# Nanobody design review: probable cyclic pyranopterin monophosphate synthase

The target was the probable cyclic pyranopterin monophosphate synthase (MoaC) from Pyrobaculum aerophilum.

Target sequence: MIVDISKKPDVFRYARASANADVKKCNTAVAAKAATVASRYLPFLHPLPLSATAWCKDGKFYVEGIAHWQTGVEMDVLFGVLVGLLGSGAVKIENLRVEIKQKQTTPPIIENVNTSEAPITREGDLVASAYGRMKVVNLDIVKNPVEKGHPIYAAQTAAALNAKRLCELLGGPCPSVQHFKIEIITSDSVEVRTFIKARDITPAPEALFSAGVALLTIWDMIKKYEKDENGQYPYTYISELHLD

Starting nanobody, numbered sequentially along the chain: EVQLVESGGGLVQPGGSLTLSCAASGFTFSDNALAWYRQAPGKKRELVAGIYSGGSTVYMDSVKGRFTISRDNAKNSVYLQMNSLRAEDTAVYYCATWEGYDDLFDYWGQGTLVTVSS

This is the structural model for those sequences.
Amino acid sequence: MIVDISKKPDVFRYARASANADVKKCNTAVAAKAATVASRYLPFLHPLPLSATAWCKDGKFYVEGIAHWQTGVEMDVLFGVLVGLLGSGAVKIENLRVEIKQKQTTPPIIENVNTSEAPITREGDLVASAYGRMKVVNLDIVKNPVEKGHPIYAAQTAAALNAKRLCELLGGPCPSVQHFKIEIITSDSVEVRTFIKARDITPAPEALFSAGVALLTIWDMIKKYEKDENGQYPYTYISELHLD
Amino acid sequence: EVQLVESGGGLVQPGGSLTLSCAASGFTFSDNALAWYRQAPGKKRELVAGIYSGGSTVYMDSVKGRFTISRDNAKNSVYLQMNSLRAEDTAVYYCATWEGYDDLFDYWGQGTLVTVSS
Repeated sequence: MIVDISKKPDVFRYARASANADVKKCNTAVAAKAATVASRYLPFLHPLPLSATAWCKDGKFYVEGIAHWQTGVEMDVLFGVLVGLLGSGAVKIENLRVEIKQKQTTPPIIENVNTSEAPITREGDLVASAYGRMKVVNLDIVKNPVEKGHPIYAAQTAAALNAKRLCELLGGPCPSVQHFKIEIITSDSVEVRTFIKARDITPAPEALFSAGVALLTIWDMIKKYEKDENGQYPYTYISELHLD
Repeated sequence: EVQLVESGGGLVQPGGSLTLSCAASGFTFSDNALAWYRQAPGKKRELVAGIYSGGSTVYMDSVKGRFTISRDNAKNSVYLQMNSLRAEDTAVYYCATWEGYDDLFDYWGQGTLVTVSS
């Protein structure tokens, strides 16, 4: 269910997300673009007119976004970081998190950033598996239906649909997916494992993407329970996301 | 102006019961989800129980079967019935609303202290 927001006022919504990854060249253009279309991929996001920028510094990849709108932008910028890193060739992503989320009456200042592009290479095995782990405060909520539906079932569906859609964001040839499998378990965290078999080119980026989408779908569905008293996420983040 | 006012805290013995109340004003109560949080000294604030506008509920595992969240839309109130209280339930309990969709933590009560001690 997409929650009814018809009575909420427009305010300036700002968020900045980041992750650690060891990439040689940062694809900031793909990240910024992905953030602006995140609601097409994360099933419960409201569409909004997002302005986004991305940059790299000191081994971290950043996306920030602003909208004058009824809903926050933190899930959109998290999605931007995920896609930007995959578009930069990352095979291991750590600490994908919201650094800050703000609601303001005046426009925030967005810094200038360097923009770069590099197409990813599609060399590798035709079978790929990925693992992701998300730290959450409220594991019990993940196991039960919430207002938007069941987080785990929604994440499985979102991941399966998205396993075929990363190439829309990155460009280039799409793997012909022959098999997709996902397992989500809750231990002391939310853990996801994806498995993809493709006919023609490596689906390794898609294995990572589908795992990330599963975790971000869960996060979006439970986010009102994950915020602290200042509306921030100090204890909720994707701690690791990598190929097996 | 959105206001949330908690009441019902106090000192109880282990195994005892308390009912917390939260009176809400300044928003359309029936359209909004509400939750109880708690914070023990030196600990992070944690969700205890939540109730959606449609009446569906969620609970943390450690309180399932002992605590019950409920709402009365006619009185603009949310309640937390706490039974079989334990020492580890000692905390300040906060009521919070989700008015404004992603603005949950802009509207908190001031808290009510629950102390469980023999």

All structures and binding outcomes described here were computed predictions, with no experimental measurement behind them.

## 1. D31E and D103E

Lengthening two binder aspartates, with D31E in CDR1 and D103E in CDR3, left predicted binding as poor as before. Neither this variant nor the starting design had a reliable placement on the target, so no contacts could be compared. The starting design remained the reference, the best design so far.

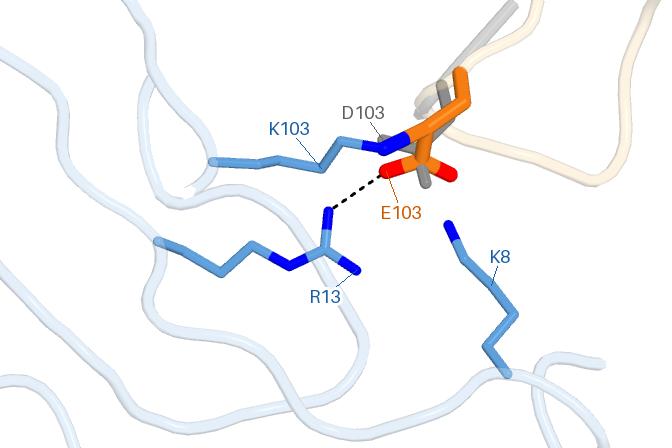
D103E is shown with target Lys8, Arg13 and Lys103, with the old side chain in gray, the new one in orange and target residues in blue. Dashes in these pictures mark polar contacts in a single prediction; the text goes by what most predictions agree on, which may be fewer bonds.

## 2. D31Q

D31Q made no difference to predicted binding. Exchanging the acid for a neutral amide left the binding mode unresolved, and the substitution was dropped.

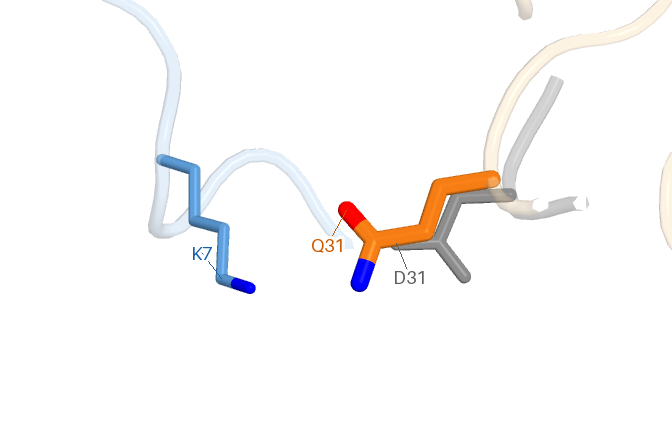
D31Q is shown with target Lys7.

## 3. A33D

With A33D in CDR1, predicted binding was again no better. The added negative charge did not by itself settle the binder on the target, and the reference stood.

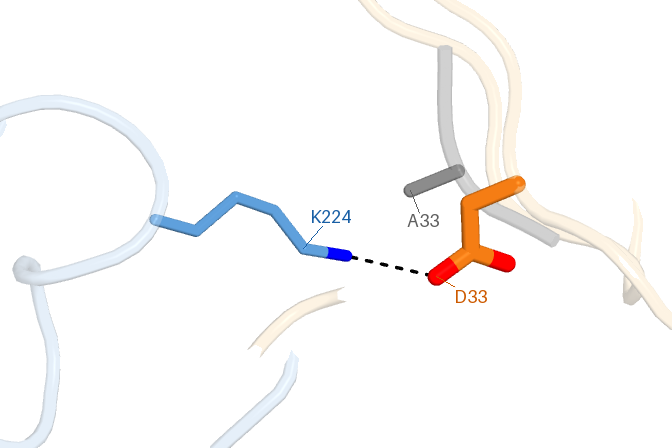
A33D is shown with target Lys224.

## 4. G50A and W98D

G50A in CDR2 and W98D in CDR3 together had a positive predicted effect, and both entered the reference. One added a methyl group and restricted the backbone, while the other exchanged a bulky aromatic ring for a small acid. The placement was still uncertain, so contacts could not explain the gain, and neither substitution could be credited alone.

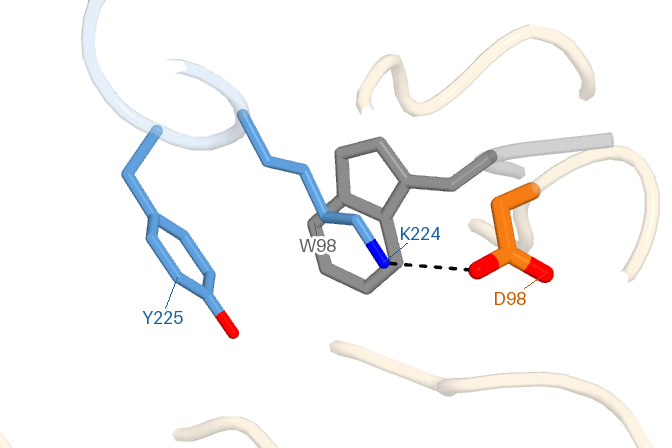
W98D is shown with target Lys224 and Tyr225.

## 5. S56W and G100P

The variant carrying S56W in CDR2 and G100P in CDR3 was predicted to bind more weakly and was discarded. It added bulk to one loop and rigidity to another, but without a dependable model of the complex, the cause of the loss was unclear.

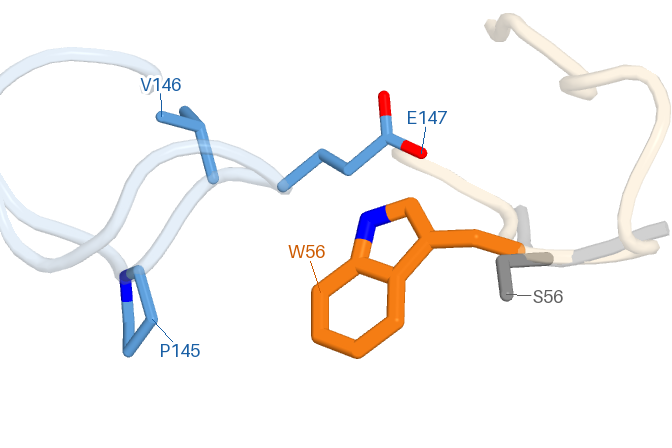
S56W is shown with target Pro145, Val146 and Glu147, with the old binder superimposed on the new pose.

## 6. D31E, T97R and L104Y

With D31E, T97R and L104Y, the binder was predicted to bind far more tightly. All three were carried forward, and the complex now had a defined arrangement.

In CDR3, binder Tyr104 lay against target Lys227, Glu229, Asn230 and Gly231. A broad ring with a polar tip plausibly suited this polar loop better than leucine did. Binder Glu31 only grazed target Lys7, and binder Arg97 had no consistent partner on the target. Tyr104 thus offered the most visible explanation, but it was not tested alone, and the other two could have influenced loop shape.

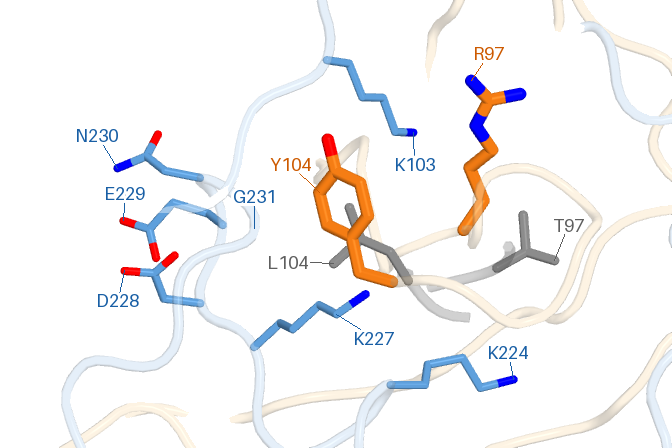
L104Y and T97R are shown with target Lys103, Lys224 and the stretch from Lys227 to Gly231.

## 7. V58L

The predicted effect of V58L in CDR2 was probably negative. Binder Val58 had only brushed target Ile141 and Tyr225, whereas the longer leucine packed against both. Binder Met60 and Asp102 also gained contact with target Asn138 and Lys148, respectively, but binder Asp103 lost its salt bridge to target Lys8. Closer local packing may have come at the expense of a charge pair elsewhere. Valine was retained.

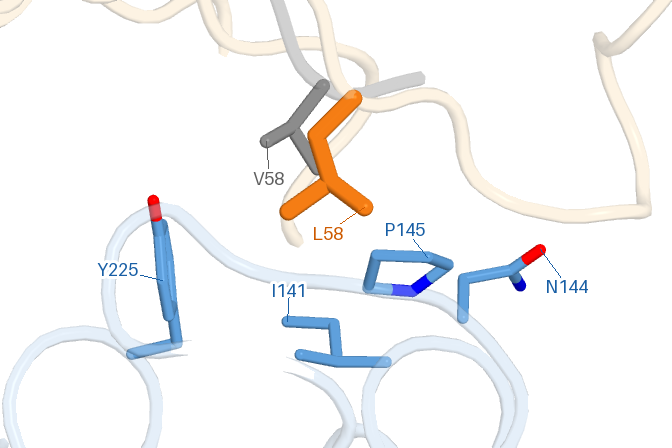
V58L is shown with target Ile141, Asn144, Pro145 and Tyr225.

## 8. Y52W and D103E

Combining Y52W in CDR2 with D103E gave weaker predicted binding, and neither was kept. Binder Tyr52 had rested on target Glu147 and hydrogen-bonded to target Tyr225. Tryptophan touched both, as well as target Lys224, but lost the hydrogen bond.

Binder Asp103 had formed salt bridges with target Lys8, Lys103 and Lys227. Glutamate traded the Lys227 bridge for one with target Arg13. Nearby, binder Tyr101 shifted its hydrogen bonding from target Lys7 to Lys8, and binder Asp102 approached the like-charged target Glu147. Binder Met60 also left target Ile141. The lost interactions and added repulsion could have contributed, but the two substitutions' shares were unresolved.

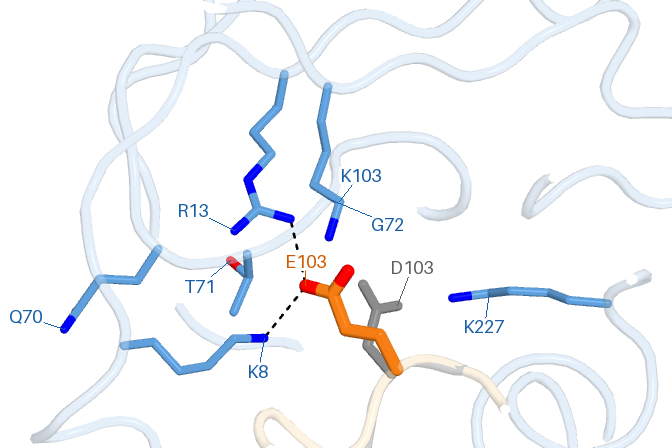
D103E is shown with target residues including Lys8, Arg13, Lys103 and Lys227.

## 9. D103E

On its own, D103E had a negative predicted effect. Binder Glu103 kept the salt bridge and backbone hydrogen bond to target Lys227 and reached target Lys223, but gave up target Lys8 and Lys103. Binder Asp102 lost its contact with target Val3 and its salt bridge to target Lys148, and again approached target Glu147. Binder Met60 once more left target Ile141.

Since the charge was unchanged, the extra methylene appeared to have rearranged the surrounding contacts, unfavorably in this reference. The result also meant that the loss in trial 8 could not be pinned on Y52W. Aspartate stayed.

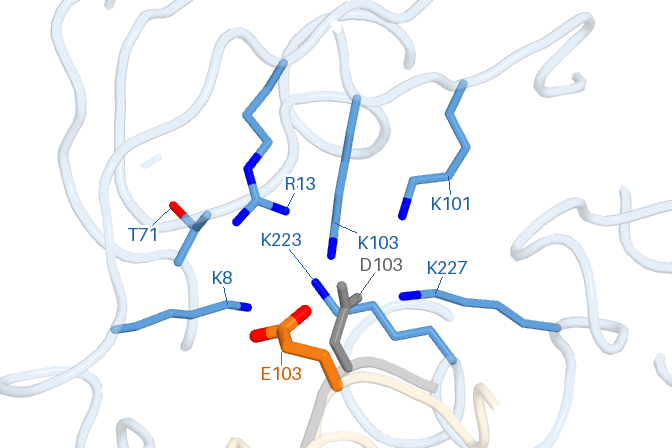
D103E is shown with target residues including Lys8, Lys103, Lys223 and Lys227.

## 10. N32H, A33D and S56Y

N32H, A33D and S56Y together had a large positive predicted effect, and this variant became the reference. Binder Ala33 had made only marginal contact with target Lys224, whereas aspartate packed against it and formed a salt bridge. Binder Ser56 had just reached target Glu147, whereas tyrosine covered target Pro145, Val146 and Glu147 and hydrogen-bonded to the Pro145 backbone. Binder residue 32 had no persistent target contact before or after.

The charge pair and the aromatic packing were both plausible contributors, although neither was isolated. A33D alone had done nothing in trial 3, so any benefit from it presumably depended on other substitutions.

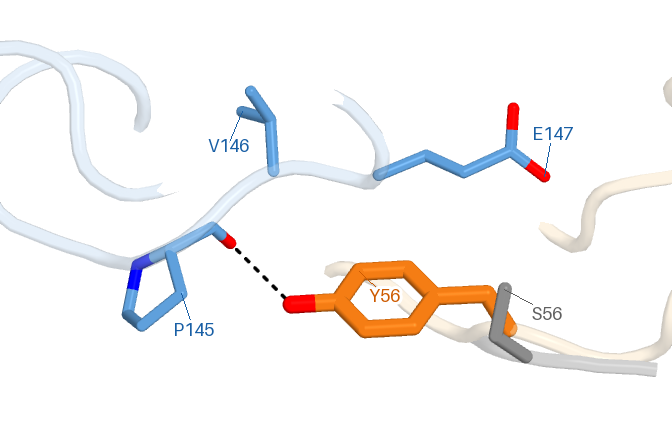
S56Y is shown with target Pro145, Val146 and Glu147.

## 11. V58L

Made in the new reference, V58L left predicted binding about the same. Leucine kept valine's packing against target Ile141 and added target Tyr225. Target Lys224 gained packing from binder Asp98 and a backbone hydrogen bond with binder Asp103, but binder Asp61 lost its salt bridge to target Lys143. As in trial 7, extra packing coincided with a lost charge pair, which may have offset it. The substitution was not adopted.

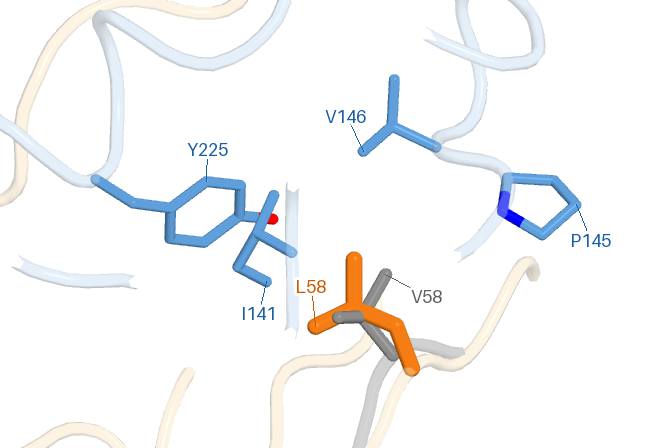
V58L is shown with target Ile141, Pro145, Val146 and Tyr225.

## 12. G100P

The predicted effect of G100P was roughly neutral. Neither glycine nor proline engaged the target consistently. Next door, binder Tyr101 exchanged packing against target Lys8 for target Lys103 and gained a backbone hydrogen bond with target Arg13. Binder Tyr56 added a hydrogen bond to the backbone of target Val146. CDR3 seemed to tolerate the stiffer residue here without benefiting, and glycine was kept.

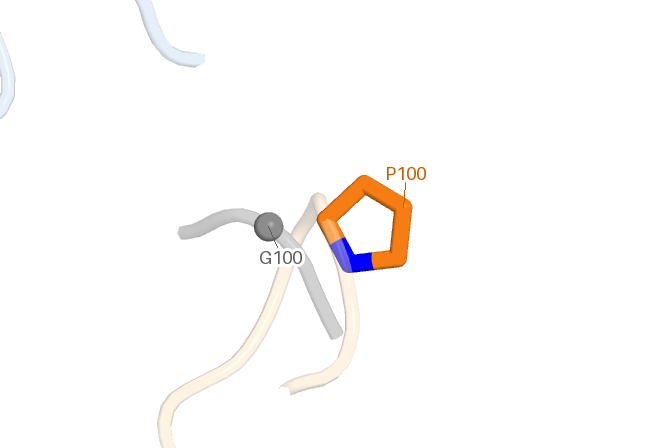
G100P is shown with no target residue close enough to be drawn.

## 13. Y56W, G100P and D103E

A variant with Y56W, G100P and D103E was predicted to bind about as tightly as the reference. Binder Trp56 still covered target Pro145 through Glu147 but lacked tyrosine's hydrogen bond. Binder Pro100 made no lasting contact, while binder Tyr101 moved its packing from target Lys8 to Val11 and Lys103. Binder Glu103 replaced the salt bridge to target Lys227 with bridges to target Lys148 and Lys223.

These exchanges may have balanced out, and none of the substitutions was retained. Trp56 and Pro100 had been unfavorable together in trial 5, which suggested that their effect depended on the rest of the binder.

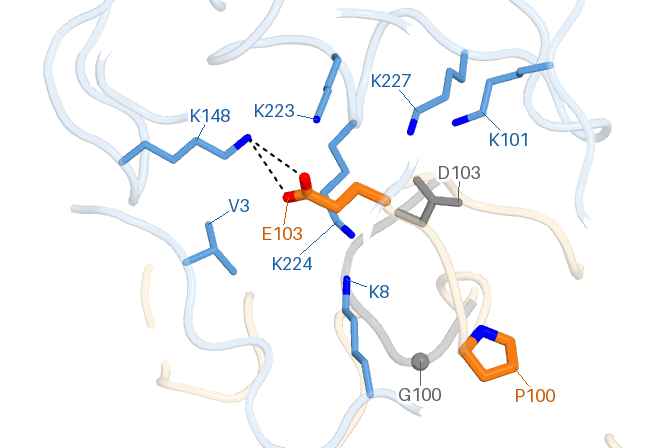
D103E and G100P are shown with target residues including Lys148, Lys223, Lys224 and Lys227.

## 14. D103E

Tested alone in this reference, D103E produced no appreciable change in predicted binding. Glutamate kept the salt bridge to target Lys227, added bridges to target Lys8 and Arg13, and moved its backbone hydrogen bond from target Lys227 to Lys224. The added contacts did not explain the flat outcome, although exposed salt bridges between flexible side chains often yield little net energy. Its changing partners across trials suggested that glutamate had no single preferred fit. The reference kept Asp103.

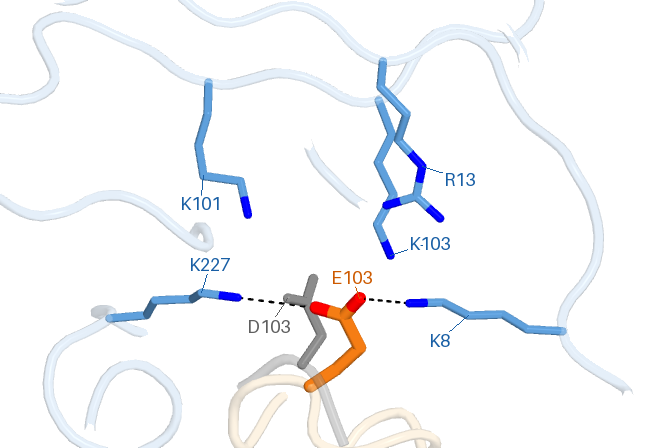
D103E is shown with target Lys8, Arg13, Lys101, Lys103 and Lys227.

## The final design and what the predictions favored

The best design came from trial 10 and was predicted to bind far more tightly than the start, with moderate confidence in its modelled interface. It carried D31E, N32H, A33D, G50A, S56Y, T97R, W98D and L104Y.

Final sequence: EVQLVESGGGLVQPGGSLTLSCAASGFTFSEHDLAWYRQAPGKKRELVAAIYSGGYTVYMDSVKGRFTISRDNAKNSVYLQMNSLRAEDTAVYYCARDEGYDDYFDYWGQGTLVTVSS

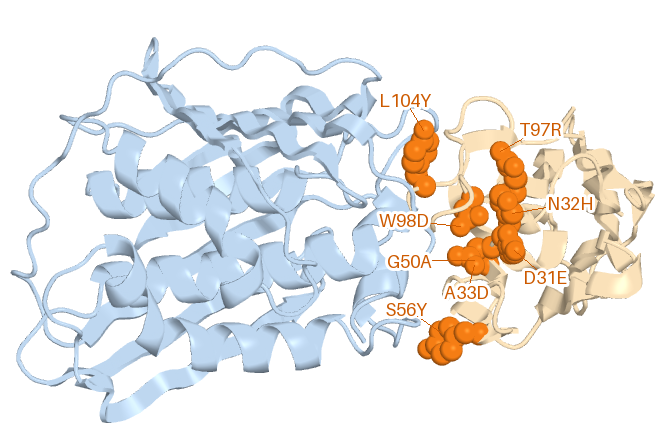
The final complex is shown with the target in pale blue, the binder in pale orange and side chains that differ from the start as orange spheres.

The predictions favored acidic side chains facing the target's lysines. Binder Asp33, Asp98 and Asp102 converged on target Lys224, while binder Glu99 paired with target Lys103 and binder Asp103 with target Lys227.

They also favored aromatic rings against the target's loops: binder Tyr56 on target Pro145 through Glu147, binder Tyr104 on target Lys227 and Glu229 through Gly231, and binder Tyr101 on target Lys8 and Pro9. Target Ile141 and Tyr225 formed a more hydrophobic patch, covered by binder Leu47, Ala50, Tyr52, Val58, Met60 and Phe105. Every gain came from combined substitutions, so the support was stronger for this overall pattern than for any one residue.

The predictions gave no reason to enlarge side chains that already fitted, or to stiffen CDR3 with Pro100. Binders with Trp52, Trp56, Leu58 or Glu103 were at best unchanged in predicted binding, although the tryptophans were tested only in combinations. The favored arrangement kept tyrosines at binder positions 52 and 56, valine at 58 and aspartate at 103, and avoided bringing binder Asp102 close to target Glu147.